Editing a minibinder against Stage 0 sporulation protein A homolog

The target is Stage 0 sporulation protein A homolog from Lachnospiraceae.

Target sequence: MRAAICDDQPQALEELKKMLLRIPAVKKVHTYSDMNNFWATLKDGAYYDVVFMDIDWKQDETGIDFAGRLQEACPYTKIIYVTAYTLDYVEDVFLNHANLSGLLKKPVNQEQLERNLEKILREQSEAEGKLLIYYQGSHIAIPLQDILFLESRLHKSCIVLKKQEYLCNEKLETLKGQLDGRFLNCHKSYMVNMSYIREFRGREILLEENHVIPVSKARAKEAKERFFEYMSARM

Starting binder: SDEEEERELERRLRQLEEVLQTLAQRYKQVKRRGGPGAEEEMNELYNAILEILKRIIKTHRRLEEVRARM

Co-folded model of the target and the binder:
């Protein structure tokens, strides 16, 4: 699990990061005290399974405003709000709403943190990862584990499996919202399933079935970090 | 005065918290009921809850500013 923490108070960032790293399922924690840096990192291809968003920022926009923008950009990223305010009566609403937000009261305790993450982890393990596309007059559901990579081709996307491929009229960016953390956006035109990587060669990736996928210069550092993190989680 | 503003902000905060609690109770009632339109009503209630929370945050921030001057 990759997590981000967004809070304009550095002590809050460090405290929550320390608590998160005690949880074995959490492999990477990034901290952001400036939302512009957070947005730039997302634009460069970073992803997070969960974002901890402080509600109260010392500016006109609130963490609720930032979370709304995040949900539009990354509809499958989970958001847990963090607040100093006593809001016990709405906690259950946040935990049980269909788009899965959580709420943590400061100071955050380890037990509350683990409870919120356990719900997310359980739901991820129960979810059937499928890509839904419209193809040749019908909707088809493609198991994510069967996809080697996706490629942008003009105004269409090619979904490449071991024995077949689908060319659909959706743009890659639209399909990206249905993918999960096994997929690496190593190039503006490619999303690669990291479970099929045979070799990461710096500026290119060798996949199973002898596919060679380019890695863009701008994304190379993040792509390499995500691949090593993914491989270490499987060891 | 600062004292009058503090009392007004505390009153506003209590009113907002009462609204929030009512919305949360309604959300839970709709969820238990289920049926046609429940999901849409829950989404509307959730959005209303978020808007009230924004007002609570801003009221708390203003209250802190007033108290710092006193």
């Amino acid at each position: 699990m990759r997590a981000a923490i967004c809070d304009d108070q550095p002590q809050a960032l460090e405290e929550l990061k320390k608590m998160l790293l005690r949880i074995p399922a959490v492999k990477k924690v990034h901290t952001y005290s400036d939302m512009n840096n957070f947005w730039a990192t997302l634009k460069d291809g970073a992803y997070y399974d969960v974002v901890f968003m402080d509600i109260d920022w010392k500016q006109d926009e609130t963490g609720i405003d930032f979370a709304g923008r995040l949900q539009e950009a990354c509809p499958y990223t989970k958001i847990i709000y963090v607040t100093a305010y006593t809001l016990d009566y709405v906690e259950d609403v946040f935990l049980n709403h269909a788009n899965l937000s959580g709420l943590l009261k400061k100071p955050v305790n380890q037990e509350q943190l683990e409870r919120n993450l356990e719900k997310i982890l359980r739901e991820q393990s129960e979810a059937e990862g499928k890509l839904l596309i419209y193809y040749q007059g019908s909707h088809i559901a493609i198991p994510l584990q069967d996809i080697l990579f996706l490629e942008s081709r003009l105004h269409k996307s090619c979904i490449v499996l071991k024995k077949q491929e689908y060319l659909c009229n959706e743009k890659l960016e639209t399909l990206k919202g249905q993918l999960d953390g096994r997929f690496l956006n190593c190039h503006k035109s490619y999303m690669v399933n990291m479970s099929y990587i045979r070799e990461f060669r710096g500026r290119e990736i060798l996949l199973e079935e002898n596919h060679v996928i380019p890695v863009s210069k701008a994304r190379a550092k993040e792509a390499k970090e995500r691949f090593f993190e993914y491989m270490s989680a499987r060891m | 005065s600062d004292e009058e503003e503090e009392r007004e902000l505390e009153r506003r905060l209590r009113q907002l918290e009462e609204v929030l609690q009512t919305l949360a109770q309604r959300y839970k009632q709709v969820k238990r009921r289920g049926g046609p339109g429940a999901e849409e009503e829950m989404n509307e209630l959730y959005n209303a809850i978020l808007e009230i929370l924004k007002r609570i945050i801003k009221t708390h921030r203003r209250l802190e500013e007033v108290r710092a001057r006193m």

All structures and effects on binding here are computed, not measured, and reflect how a prediction judges the interface.

What happens when the starting binder gets phenylalanine in place of Leu20, glutamine in place of Asn43 and tyrosine in place of Arg61?

Result: Predicted binding is greatly reduced, and no reliable pose emerges. Losing Arg61's salt bridge to target Asp56 and its hydrogen bonds to the target backbone may be costly, but no edit is isolated.

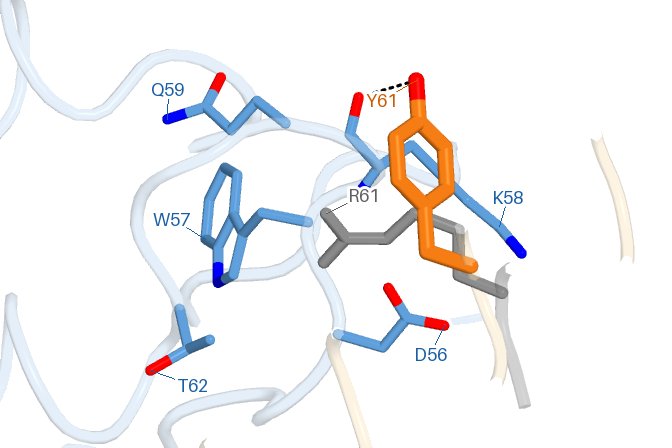
Tyrosine (orange) in place of binder Arg61 (gray), with target Asp56, Trp57 and Gln59 (blue). In every panel, a dashed line is a polar contact in that particular model; the text follows the consensus of the predictions, so the two can differ.

What about phenylalanine in place of Leu20, threonine in place of Asn43 and phenylalanine in place of Leu53?

Result: This mutant ranks worse than the start. Phe20 trades target Tyr89 for Leu87, and Thr43 lacks the hydrogen bond to target His97. Phe53 leaves target Leu87 and reaches Ile55 and Val90, so new contacts alone do not ensure improvement.

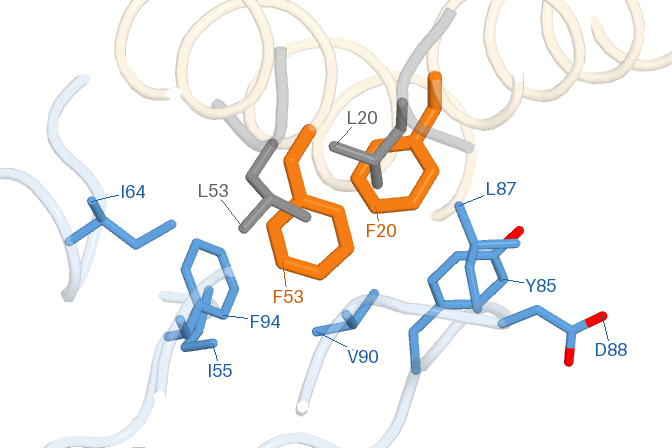
Phenylalanines in place of Leu53 and Leu20, with target Ile64, Leu87, Val90 and Phe94.

How do lysine in place of Ala24, glutamate in place of Leu53 and valine in place of Ile57 fare?

Result: Computed binding goes down sharply, with no dependable placement of the binder. Leu53 sits against target Ile64, Leu87 and Phe94, an oily patch that probably resists a charge. The start remains the running best.

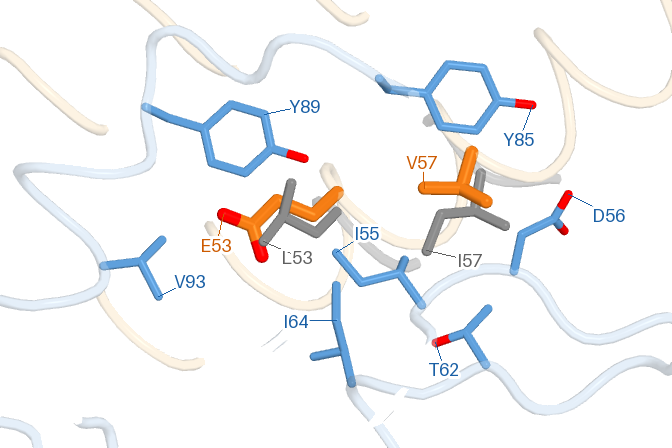
Valine in place of Ile57 and glutamate in place of Leu53, with target Ile55, Ile64 and Tyr85.

What follows from arginine in place of Gln21, phenylalanine in place of Tyr46 and valine in place of Ile57?

Result: Predicted affinity is higher, and this mutant becomes the running best. Phe46 gives up a hydrogen bond to target Ser101 but adds Phe94 to its contacts with Val93 and His97, plausibly a good setting for a nonpolar ring. Arg21 still meets target Tyr89, while Val57 loses target Thr62. The three edits share the credit.

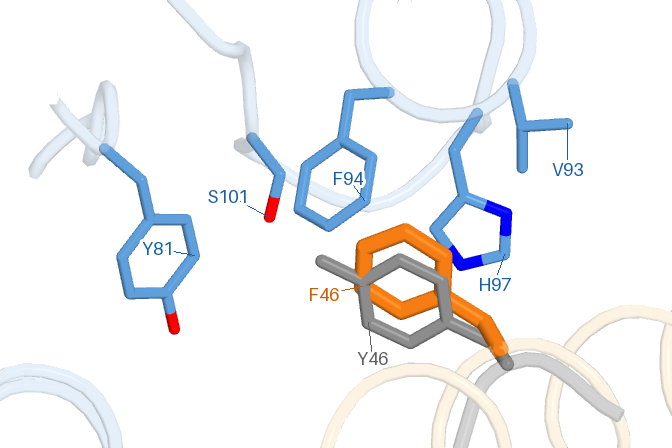
Phenylalanine in place of Tyr46, with target Val93, Phe94, His97 and Ser101.

What does isoleucine in place of Leu53 do?

Result: Predicted binding is essentially unchanged, so leucine stays. Ile53 keeps target Leu87 and Phe94 and adds Ile55 and Ile64. Losses elsewhere, including binder Leu50 against target Tyr81, may offset this.

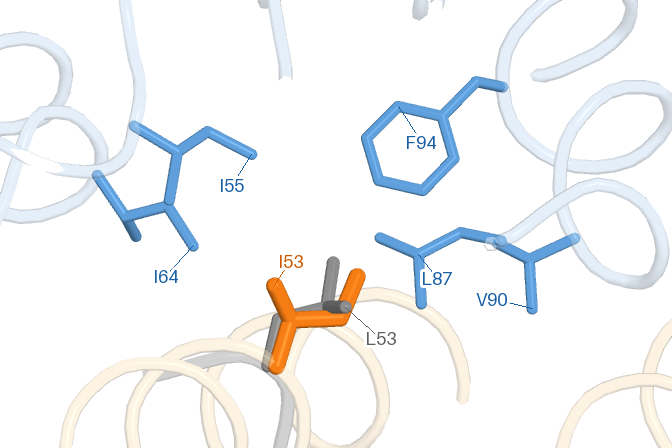
Isoleucine in place of Leu53, with target Ile55, Ile64, Leu87 and Phe94.

What about leucine in place of Lys28, valine in place of Lys31 and lysine in place of Phe46?

Result: Together they are predicted to weaken binding. Leu28 and Val31 reach target His97, but Lys46 abandons target Val93, Phe94 and His97 for Leu100 and the Asn99 backbone. Binder Leu50 also loses target Phe94. Uncovering this hydrophobic surface is a likely cost.

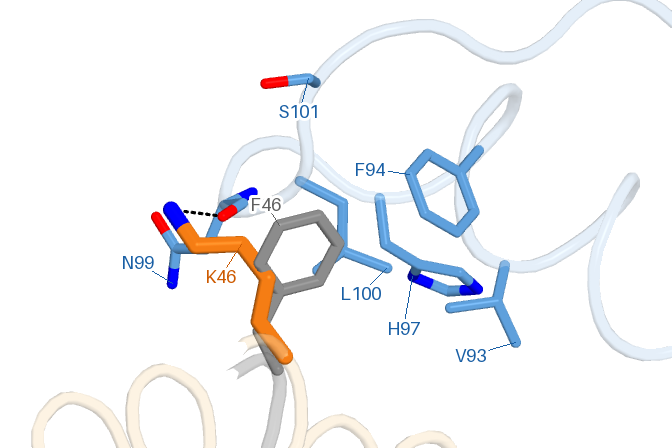
Lysine in place of Phe46, with target Val93, Phe94, Asn99 and Leu100.

How do phenylalanine in place of Tyr27, leucine in place of Phe46 and glycine in place of Leu50 fare?

Result: Predicted affinity is lower. Phe27 loses target His97, and Leu46 loses target Val93 and Phe94. Where Leu50 rests on target Ile64, Tyr81 and Phe94, glycine only grazes Ile64. The smaller residues probably leave gaps, and glycine may also loosen the binder's second helix.

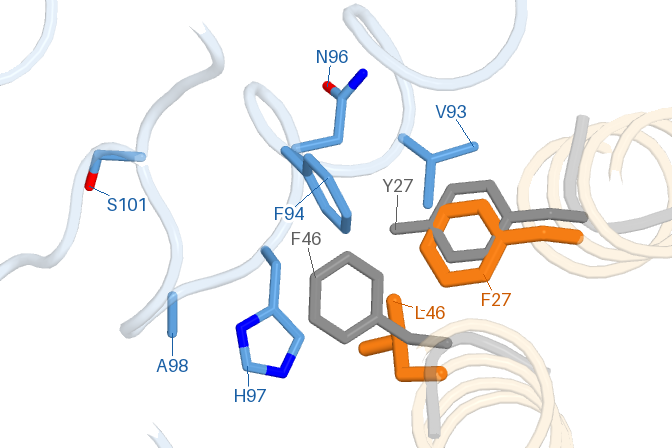
Leucine in place of Phe46 and phenylalanine in place of Tyr27, with target Val93, Phe94 and His97.

What comes of phenylalanine in place of Leu20 and isoleucines in place of Leu53 and Val57?

Result: The mutant ranks worse. Phe20 again swaps target Tyr89 for Leu87, and binder Arg21 also loses that tyrosine. Ile53 trades target Leu87 for Ile64, while Ile57 keeps valine's partners. Every mutant carrying Phe20 has fallen behind, which suggests an awkward ring, although it never comes alone.

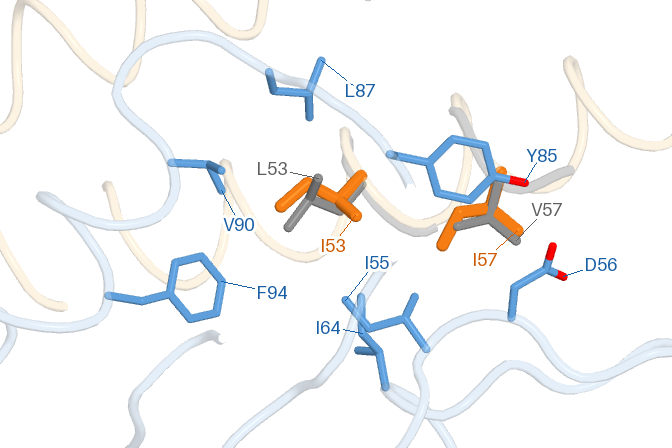
Isoleucines in place of Val57 and Leu53, with target Ile55, Ile64, Tyr85 and Phe94.

What happens with aspartate in place of Glu17, methionine in place of Leu20 and tyrosine in place of Lys54?

Result: Computed binding goes down. Asp17 gains a hydrogen bond to target Tyr89, and Met20 keeps leucine's partners. Tyr54 touches target Thr62 but loses Ile64 and the salt bridge to Asp65, perhaps the main cost.

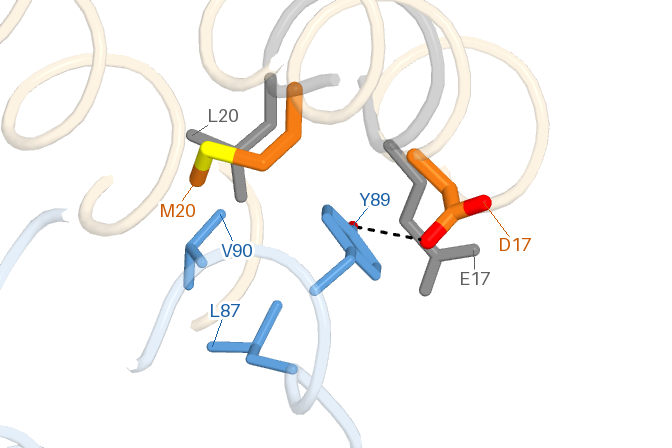
Methionine in place of Leu20 and aspartate in place of Glu17, with target Leu87, Tyr89 and Val90.

What does isoleucine in place of Tyr27 do?

Result: Predicted binding is improved, and the edit is kept. Ile27 retains target Val93 but gives up the hydrogen bond to His97. Binder Leu20, Ala24 and Met42 gain target Leu87, Tyr89 and His97, respectively, while some other contacts lapse. The smaller side chain on the first helix may let its neighbors settle more favorably.

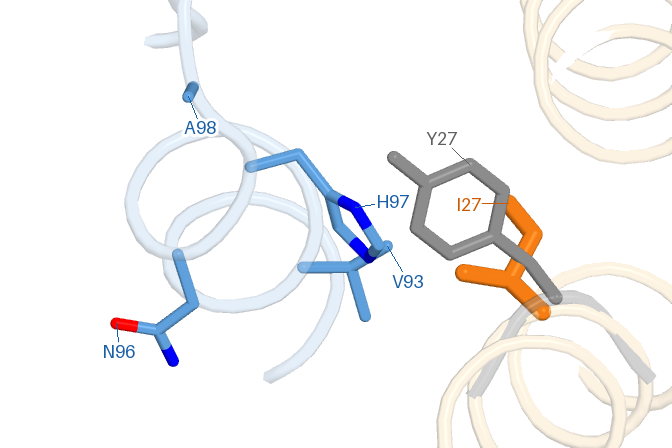
Isoleucine in place of Tyr27, with target Val93 and His97.

How do isoleucine in place of Leu13, phenylalanine in place of Lys31 and methionine in place of Ile49 fare?

Result: They are predicted to strengthen binding, and all carry forward. Phe31 lies against target His97, replacing a hydrogen bond to the Asn96 backbone. Met49 spans target Val93 and Phe94, where isoleucine meets only Phe94. Position 13 has no consistent contact either way. Broader cover of this target helix may explain the joint gain.

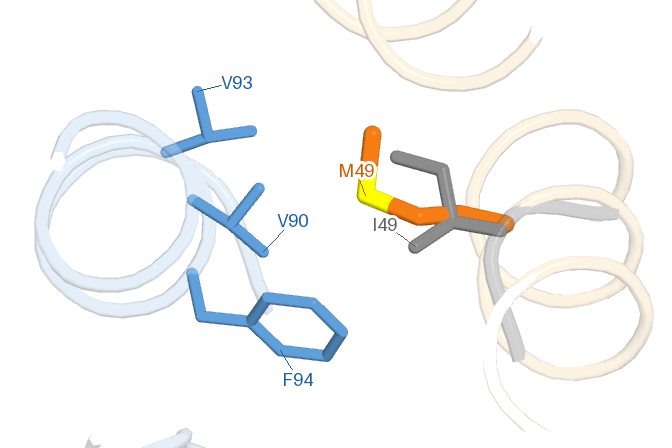
Methionine in place of Ile49, with target Val90, Val93 and Phe94.

What about isoleucines in place of Met42, Val57 and Glu64?

Result: This mutant ranks far worse. Binder position 42 loses target His97, and binder positions 57 and 64 both lose target Tyr85, the latter by giving up a hydrogen bond. Binder Phe46 also leaves target Val93 and His97, suggesting disruption along the second helix.

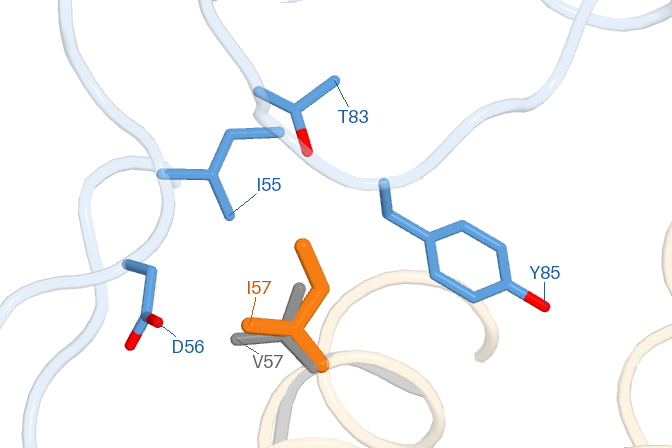
Isoleucine in place of Val57, with target Ile55, Asp56 and Tyr85, the old binder overlaid on the new pose.

What does isoleucine in place of Phe31 do?

Result: Predicted binding is reduced. Ile31 still touches target His97, while binder Phe46 shifts from target Ala98 to Leu100. The contacts explain little, though a flat ring may suit histidine better.

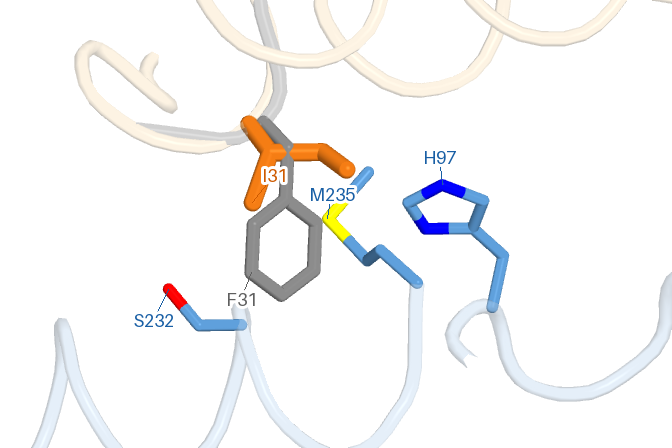
Isoleucine in place of Phe31, with target His97, Ser232 and Met235, the old binder overlaid on the new pose.

What comes of alanine in place of Leu50?

Result: Predicted affinity is far lower, and the binder's position becomes uncertain. A methyl group probably cannot fill the space that leucine occupies among target Ile64, Tyr81 and Phe94.

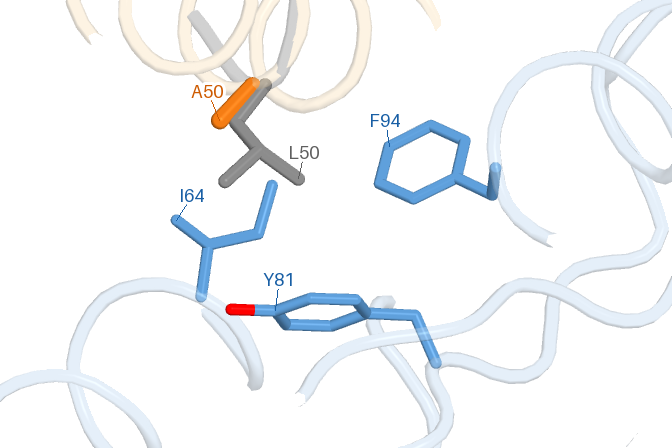
Alanine in place of Leu50, with target Ile64, Tyr81 and Phe94, the mutant overlaid on the earlier pose.

What happens with lysine in place of Phe31?

Result: Computed binding goes down steeply. Lysine exchanges packing against target His97 for a hydrogen bond to the Asn96 backbone, and binder Glu17, Arg21 and Ala24 lose contacts with target Leu87 or Tyr89. Earlier running bests tolerate lysine, but in this background the ring appears to help seat the first helix.

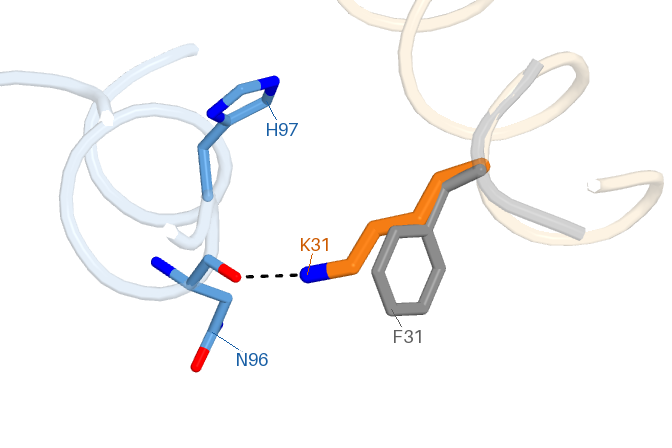
Lysine in place of Phe31, with target Asn96 and His97.

The overall best carries Ile13, Arg21, Ile27, Phe31, Phe46, Met49 and Val57. It ranks far better than the start, with a confidently predicted interface.

Final binder: SDEEEERELERRIRQLEEVLRTLAQRIKQVFRRGGPGAEEEMNELFNAMLEILKRIVKTHRRLEEVRARM

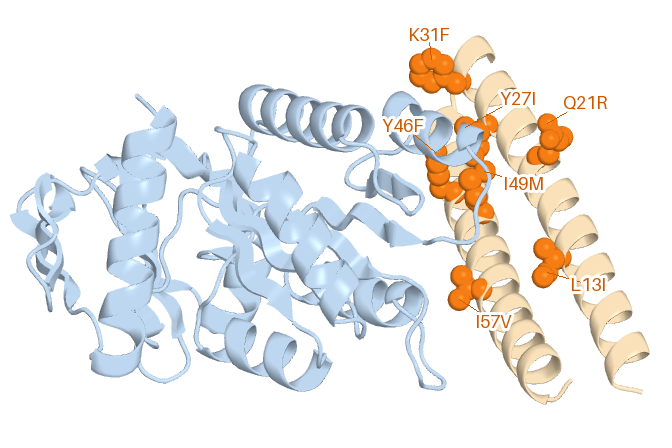
The final complex, with the target pale blue, the binder pale orange and side chains that differ from the start as orange spheres.

The predictions favor nonpolar cover over target Val93, Phe94 and His97. Single edits give the clearest guidance for the binder: isoleucine over tyrosine at 27, phenylalanine over isoleucine or lysine at 31, leucine over alanine at 50, and either leucine or isoleucine at 53. Binder Phe46, Met49 and Val57 are supported only in combination with other edits.

Around this core, the favored designs keep salt bridges from binder Lys54 to target Asp65 and from binder Arg61 to target Asp56. The best also holds binder Met42 against target His97 and hydrogen-bonds binder Glu64 to target Tyr85. On the weaker evidence of grouped edits, the predictions discourage removing these contacts, putting a charge at binder position 46 or 53, or placing phenylalanine at 20.